The target is a DUF6299 domain-containing protein from Streptomyces, and its sequence here may cover only one domain. The site is a surface of beta strands and neighboring loops, approached by a helical minibinder of 79 residues.

Target sequence: MRISARRMSLAAFSALAATTLFTAPAGATVFEHGISVRDAYVAHDGAVTLSGTYHCEQASPMGAMQIKASVAQEGGGRLSIGAEQVVCDGQERRWVANAPGAYANVHPGRATVTAELQEVRFSGLMPRSVTTVAQDARGVEVREH

Starting binder: MEEILRILDKYPDETLQIIFLLFIIAKEAKGEDREELVEMLQVILRRLEREENKDPDSPNIQFRKFILYIYLNELDADQ

The two are predicted to dock like this:
């Protein structure tokens, strides 16, 4: 029995699966998720753009995976922004999150950007739980564009 | 107490993400499902208006309200 998520299976409960090979089970489904913060920009009118990359190795139902991005600077508040719809097809993709300047207090300079890839489970139309499955936090230089 | 509000109380930092997912699902929904999702979004908006009265300077509250206004207007226009 060789059901293992590739690199995320620290909690694999088949403790006897001490594999000295690639941990590459035949025919098993491998779940792998990743997200990275890359850039932050602020427009002259204060509008903020955060961006980076992500991937999800297995497709989730559309709308079940989300990206939460936030930015914080000294002297400013923390602003949380939703990103575009997430596609899980195993390919690395770009995420982008935007906020109008009226709500952002972001300036050129150092900032901390956090991005979380989150799984939201639904029961019918009701969201029931949110779990972060991949995350990155990075000091970036906010650039004016 | 609306059940969506209990979920938001459990995940207060994920309010915007939940709003976005409800909107995405509502865009593809029809009939009663769409109406239920729109009502959930409206319930969240009323909660945010109450929170604004207690903390009028919160950028996160104002941004969440702005997003909800856009989403509800788009869902209304898509009829």
């Amino acid at each position: 029995m060789r059901i293992s998520a590739r690199r995320m299976s620290l909690a694999a409960f088949s403790a006897l699966a001490a594999t000295t090979l690639f941990t590459a089970p035949a025919g098993a489904t491998v779940f792998e998720h990743g997200i990275s913060v890359r850039d932050a920009y602020v427009a002259h009118d204060g509008a903020v753009t955060l961006s980076g990359t992500y991937h999800c190795e297995q497709a989730s139902p559309m709308g079940a995976m989300q990206i939460k991005a936030s930015v914080a600077q000294e002297g400013g508040g923390r602003l949380s922004i939703g990103a575009e719809q997430v596609v899980c097809d195993g390919q690395e993709r770009r995420w982008v999150a935007n906020a109008p300047g009226a709500y952002a207090n972001v300036h050129p300079g150092r900032a901390t950007v956090t991005a979380e890839l989150q799984e939201v489970r639904f029961s019918g139309l009701m969201p029931r739980s949110v779990t972060t499955v991949a995350q990155d936090a990075r000091g970036v230089e906010v650039r004016e564009h | 107490m609306e059940e969506i509000l209990r979920i938001l109380d459990k995940y207060p930092d994920e309010t915007l993400q939940i709003i976005f997912l409800l909107f995405i699902i509502a865009k593809e929904a029809k009939g009663e499902d769409r109406e239920e999702l729109v009502e959930m979004l409206q319930v969240i908006l009323r909660r945010l208006e109450r929170e604004e009265n207690k903390d009028p300077d919160s950028p996160n509250i104002q941004f969440r309200k702005f997003i909800l206004y856009i989403y509800l207007n788009e869902l209304d226009a898509d009829q």

All structures and effects come from computational prediction, and none has been confirmed by experiment. Each round is compared with the best design so far, called the reference. Swaps are always made in the binder.

Round 1 puts glutamate in place of Gln17, alanine in place of Gln62 and valine in place of Phe63. Gln17 rests against target Lys68 and Gln62 against target Tyr103, while Phe63 lies among target Leu79, Ala99, Pro100 and Tyr103. The calculation disfavors the set. Glu17 meets target Gln66 and Lys68 without forming a salt bridge, and Ala62 and Val63 reach only target Tyr103. Valine may be too small for this hydrophobic patch, though its effect is not isolated.

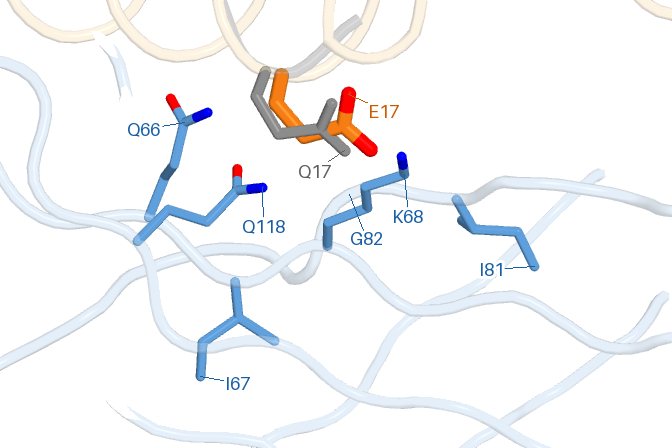
Glutamate in place of Gln17 near target Gln66, Lys68 and Gln118, with the old side chain gray, the new one orange and target residues blue. Only one of the repeated predictions is pictured each time, with dashes for its possible hydrogen bonds; the text goes by what most predictions agree on, which may be fewer bonds.

Round 2 tests tyrosine in place of Leu37, a residue of the third helix that contacts target Leu125. Predicted affinity falls sharply, and the variant has no reliable placement on the target. The leucine pairing may depend on a close nonpolar fit that a bulky ring with a hydroxyl cannot reproduce.

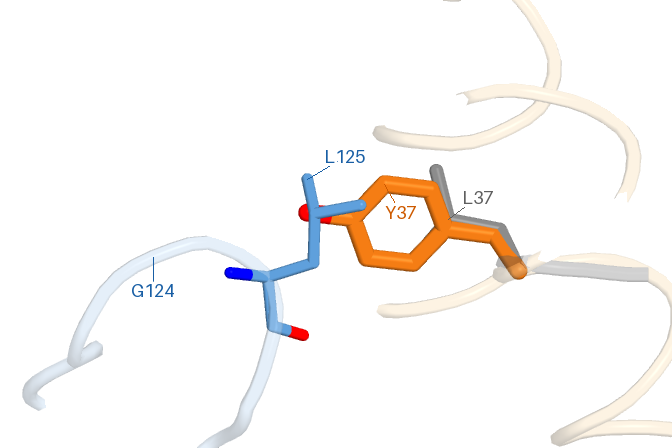
Tyrosine in place of Leu37, overlaid on the reference pose beside target Gly124 and Leu125.

Round 3 combines arginine in place of Glu3, glutamate in place of Asp33, asparagine in place of Leu37 and tyrosine in place of Phe66. Glu3 touches target Met126 and forms a salt bridge with target Arg128. Asp33 and Leu37 flank target Leu125, and Phe66 covers target Pro100 and Tyr103. The combination is strongly disfavored by the calculation, and its binding mode is uncertain. A polar amide at position 37 is a plausible cause, given the sensitivity seen in round 2, but the other swaps may contribute.

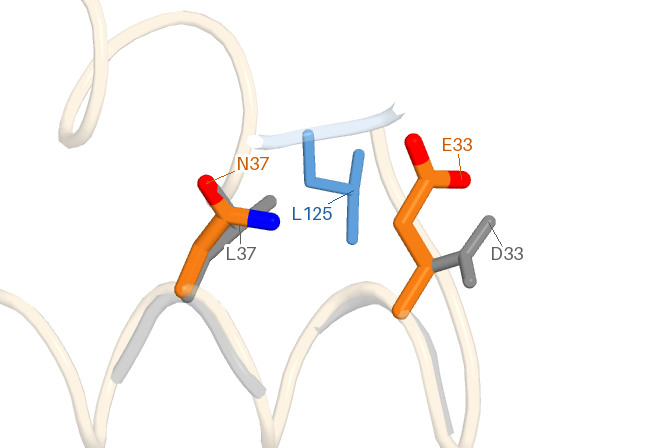
Glutamate in place of Asp33 and asparagine in place of Leu37, overlaid on the reference pose at target Leu125.

Round 4 takes glutamate in place of Asp33 alone, again next to target Leu125. Predicted affinity falls. Glu33 keeps that contact and binder Ile18 gains one with target Pro127, so the contacts do not explain why the longer acid fares worse.

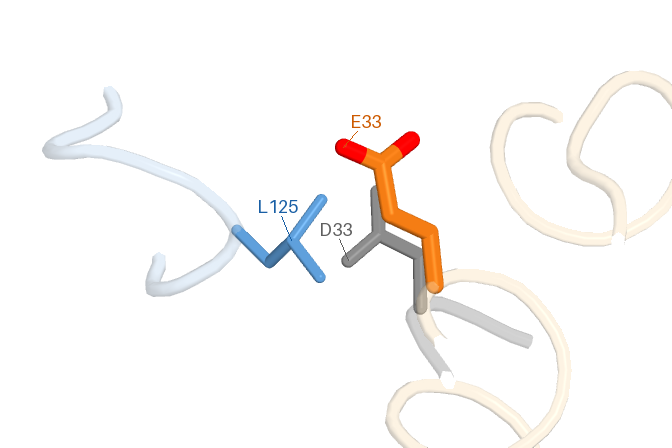
Glutamate in place of Asp33 beside target Leu125.

Round 5 brings arginine in place of Glu3, histidine in place of Leu22 and alanine in place of Glu36. Glu3 pairs with target Arg128, Leu22 grazes target Phe122, Leu125 and Pro127, and Glu36 leans on target Leu125. The result is a large drop in predicted affinity, with no dependable model of the complex. Charge reversal, added polarity near a hydrophobic surface and a lost contact could each play a part.

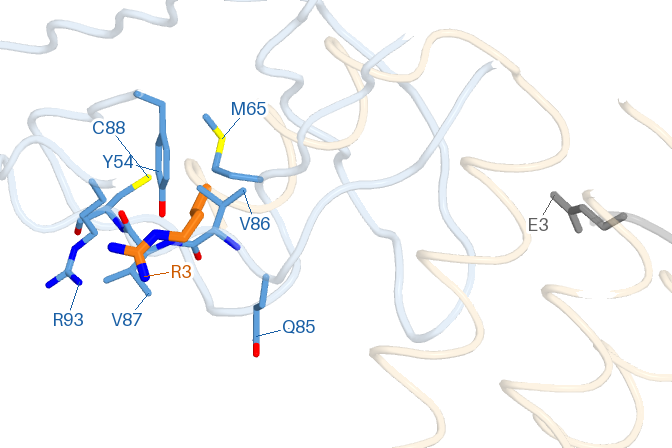
Arginine in place of Glu3, overlaid on the reference pose, with target residues including Tyr54, Met65, Gln85 and Arg93.

Round 6 introduces alanine in place of Leu21, which projects from the second helix onto target Gly63, Gln66, Val120 and Phe122. This swap is favored by the calculation, and the variant becomes the reference. Ala21 retains target Val120 and Phe122, while binder Ile18 gains target Val130 and binder Leu22 settles against target Pro127. Binder Ile7 loosens from target Pro127, and binder Tyr11 loses its hydrogen bond to the backbone of target Val130. The smaller side chain probably lets the helix seat more closely, outweighing those losses.

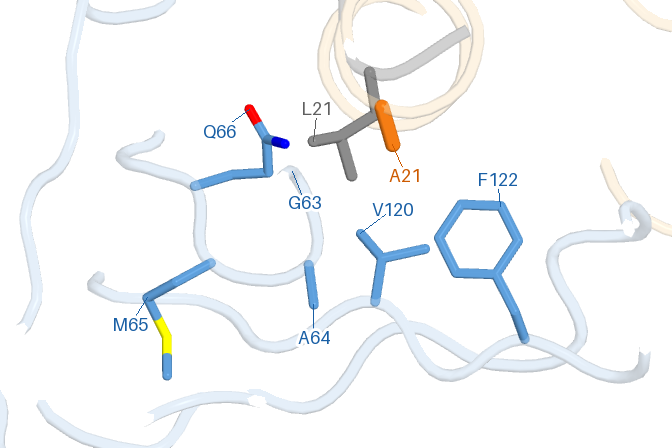
Alanine in place of Leu21 among target Gly63, Gln66, Val120 and Phe122.

Round 7 examines tyrosine in place of Met40, which lies against target Leu125 and Met126. Predicted affinity is essentially unchanged, so the reference stands. Tyr40 keeps the same partners, and binder Phe20 picks up target Ala83. Either large side chain appears able to cover this spot.

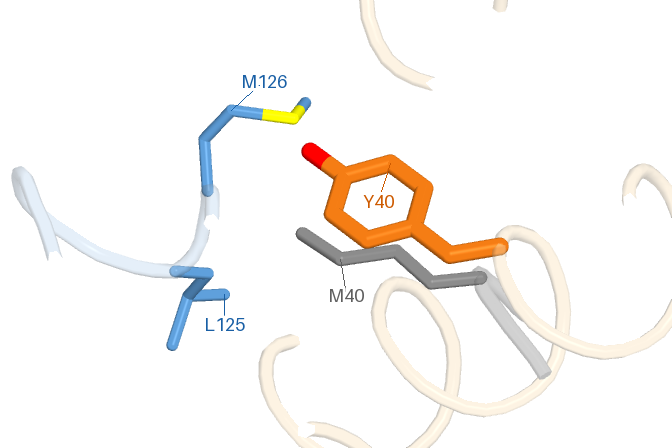
Tyrosine in place of Met40 next to target Leu125 and Met126.

Round 8 joins serine in place of Gln17 and threonine in place of Phe20 to tyrosine in place of Met40. In the reference, Gln17 touches target Gln66 and Lys68, Phe20 touches target Gln66 and Glu84, and Met40 meets target Leu125 and Met126. Predicted affinity rises, and all three swaps are carried forward. Ser17 forms a hydrogen bond with target Gln118, Thr20 rests on target Gln66, and Tyr40 keeps the methionine's partners. Since Tyr40 alone is neutral, the gain likely involves one or both of the small hydroxyl side chains, which suit this polar stretch of the strands.

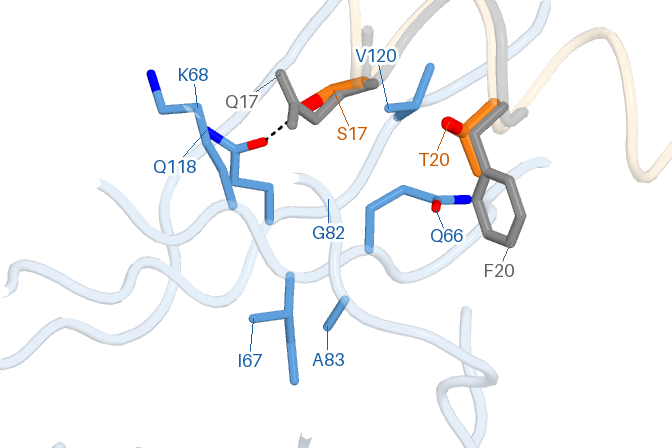
Serine in place of Gln17 and threonine in place of Phe20, with target Gln66, Lys68 and Gln118.

Round 9 tries lysine in place of Glu3, the residue that touches target Met126 and pairs with target Arg128. The calculation shows no clear preference, and glutamate stays. Lys3 loses the salt bridge and only skims target Met126, while binder Ile7 gains target Pro127 and Arg128. The bridge thus seems dispensable, which weakens charge reversal as an explanation for rounds 3 and 5.

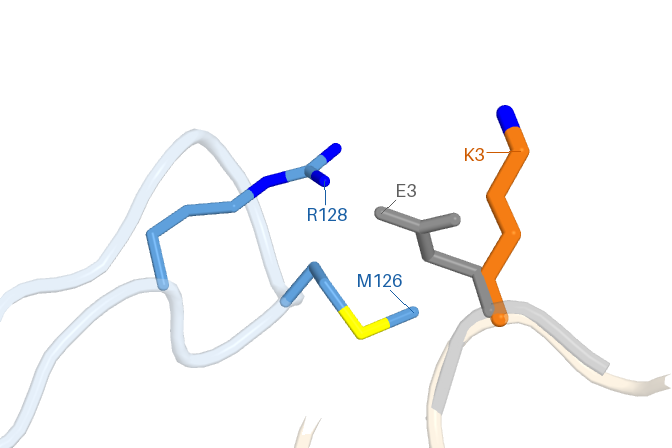
Lysine in place of Glu3 near target Met126 and Arg128.

Round 10 uses leucine in place of Glu3, leucine in place of Tyr11 and phenylalanine in place of Ile24. Glu3 contacts target Met126 and Arg128, Tyr11 extends from a loop over target Ser129 and Val130, and Ile24 just reaches target Gln66. Predicted affinity falls steeply, and the model cannot settle on a bound position. Losing the tyrosine ring or crowding target Gln66 could be responsible.

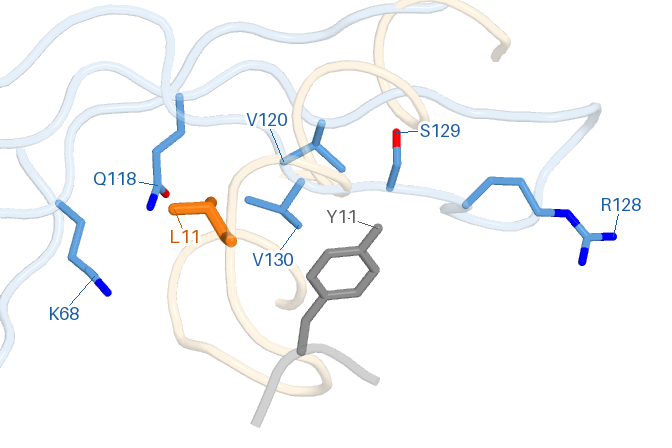
Leucine in place of Tyr11, overlaid on the reference pose near target Arg128, Ser129 and Val130.

Round 11 has aspartate in place of Glu3, isoleucine in place of Tyr11, histidine in place of Glu14 and leucine in place of Tyr40. Glu3 and Tyr11 sit as just described, and Tyr40 covers target Leu125 and Met126. Glu14 forms a salt bridge with target Lys68 and a hydrogen bond with target Gln118, touches target Val130, and lies near the like charge of target Glu116. The calculation strongly disfavors this variant and gives it no trustworthy pose. Removing both the ring at 11 and the acid at 14 may unseat the loop, although the swaps cannot be separated.

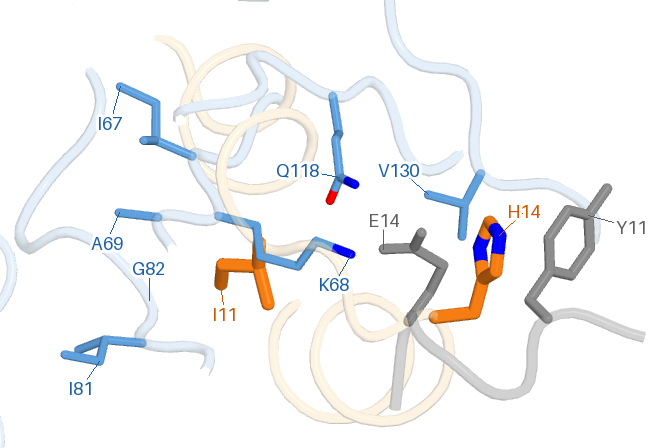
Histidine in place of Glu14 and isoleucine in place of Tyr11, overlaid on the reference pose with target Lys68, Gln118 and Val130.

Round 12 puts valine in place of Ile24, arginine in place of Pro59 and leucine in place of Phe66. Ile24 brushes target Gln66, Pro59 brushes target Leu79 and Tyr103, and Phe66 rests on target Pro100 and Tyr103. Predicted affinity holds about level, and none of the swaps is kept. Val24 remains marginal, Arg59 lies against target Tyr103, and Leu66 keeps target Tyr103 but loses target Pro100. Binder Leu22 also gains target Phe122, so small gains and losses may cancel.

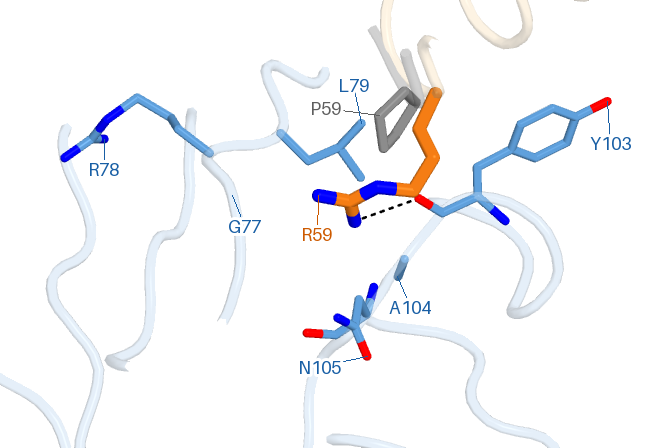
Arginine in place of Pro59 near target Arg78, Leu79 and Tyr103.

Round 13 combines tyrosine in place of Glu14, isoleucine in place of Leu16 and histidine in place of Phe63. Glu14 bonds with target Lys68 and Gln118, Leu16 touches target Ile81, and Phe63 nestles among target Ile81, Ala99, Pro100 and Tyr103. The set is heavily disfavored by the calculation. Tyr14 retains only target Val130, and Ile16 shifts to target Ser80. His63 moves toward target Leu79 and Ser80, bonding to the latter's backbone and keeping target Tyr103. Binder Ile70 gains target Pro100, but binder Tyr11 and Ile18 leave target Val130, and binder Asn60 loses its bond to the backbone of target Arg78. The lost salt bridge and a more polar ring in the hydrophobic patch are both plausible causes.

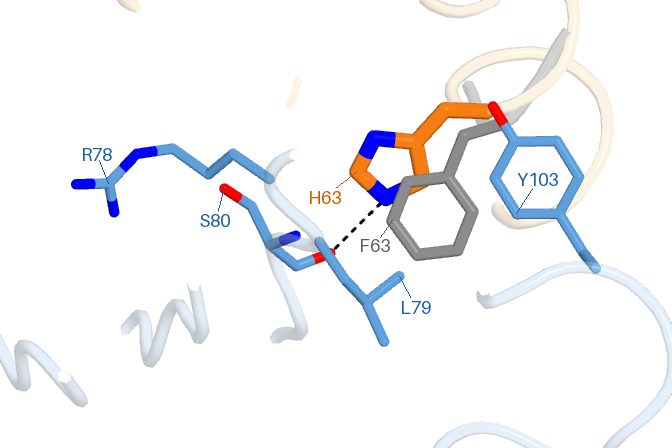
Histidine in place of Phe63 with target Arg78, Leu79, Ser80 and Tyr103, the earlier binder overlaid on the new pose.

Round 14 brings valine in place of Ile7, aspartate in place of Glu14, glutamine in place of Ile24 and leucine in place of Val43. Ile7 lightly touches target Met126, Pro127 and Arg128, and Glu14 bonds with target Lys68 and Gln118 close to target Glu116. Ile24 grazes target Gln66, while Val43 has no consistent partner. Predicted affinity rises, making this variant the reference. Asp14 preserves the salt bridge and hydrogen bond without the close approach to target Glu116. Gln24 forms a hydrogen bond with target Gln66, which binder Ser17 and Ala21 now also contact. Val7 rests on target Pro127, and Leu43 still has no regular contact. Reduced repulsion and better polar pairing could explain the gain, but no single swap can be credited.

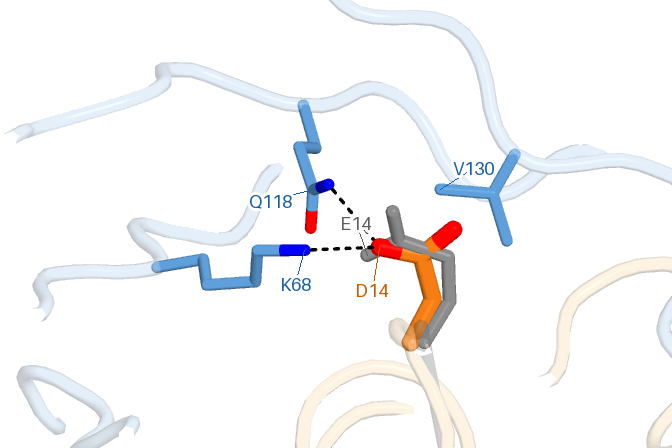
Aspartate in place of Glu14 with target Lys68, Gln118 and Val130.

Round 15 tests methionine in place of Ile25, which lies against target Phe122. The calculation is indifferent, and isoleucine remains. Met25 keeps that contact and extends to target Leu125, suggesting that either hydrophobic side chain is adequate here.

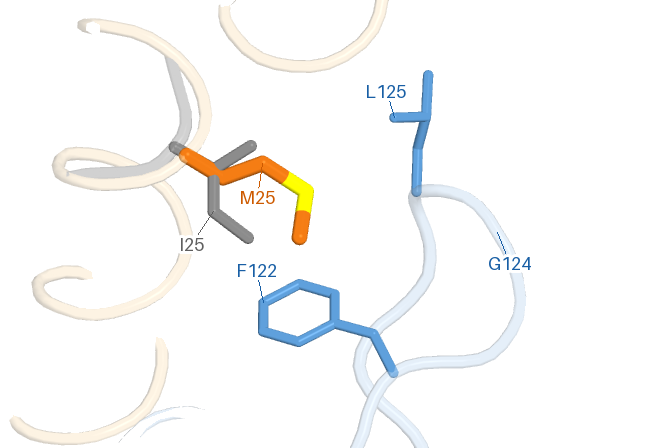
Methionine in place of Ile25 beside target Phe122 and Leu125.

Round 16 introduces aspartate in place of Asn60, which touches target Leu79 and forms hydrogen bonds with the backbone of target Arg78 and Ser80. Predicted affinity barely moves, and the reference is retained. Asp60 keeps only the bond to target Ser80, so the other contacts may contribute little.

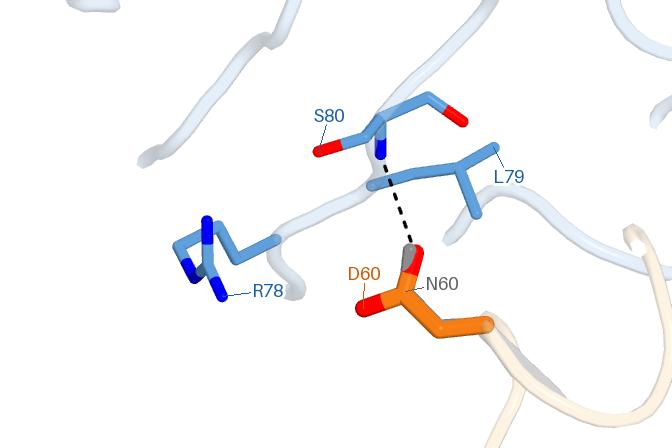
Aspartate in place of Asn60 along target Arg78, Leu79 and Ser80.

The best design overall is that of round 14, which accumulates the swaps from rounds 6, 8 and 14. Its predicted affinity is far above that of the starting binder, and its interface is modelled with confidence.

Final binder: MEEILRVLDKYPDDTLSIITALFQIAKEAKGEDREELVEYLQLILRRLEREENKDPDSPNIQFRKFILYIYLNELDADQ

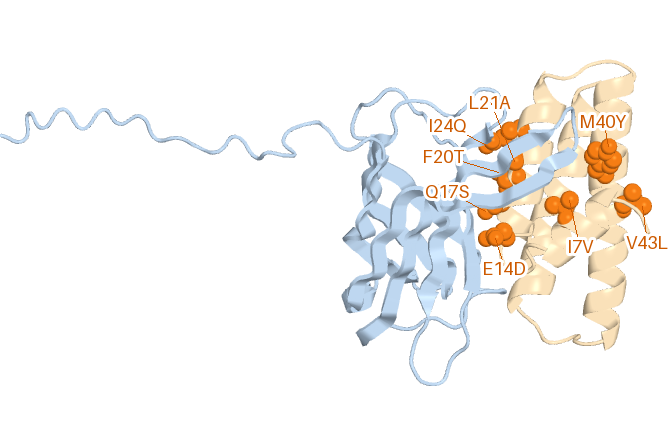
The whole final complex, with the target pale blue, the binder pale orange and side chains that differ from the start as orange spheres.

The predictions favor a binder whose second helix presents small side chains to the target's strands: alanine at 21 over target Val120 and Phe122 and, on joint evidence, serine at 17 and threonine at 20 by target Gln118 and Gln66. The polar part of the site appears to suit an acid at 14, with aspartate pairing with target Lys68 while avoiding target Glu116, and a glutamine at 24 that bonds with target Gln66.

Around this center, the predictions favor keeping Leu37 and Asp33 against target Leu125, where tyrosine at 37 and glutamate at 33 each lower predicted affinity on their own. They also support keeping Tyr11 over target Val130 and Phe63 in the patch around target Pro100 and Tyr103. Replacing either of these, or removing the acid at 14, is best avoided, though such swaps appear only in disfavored combinations. Lysine at 3, methionine at 25, tyrosine at 40 and aspartate at 60 are each tolerated, with no clear predicted gain alone.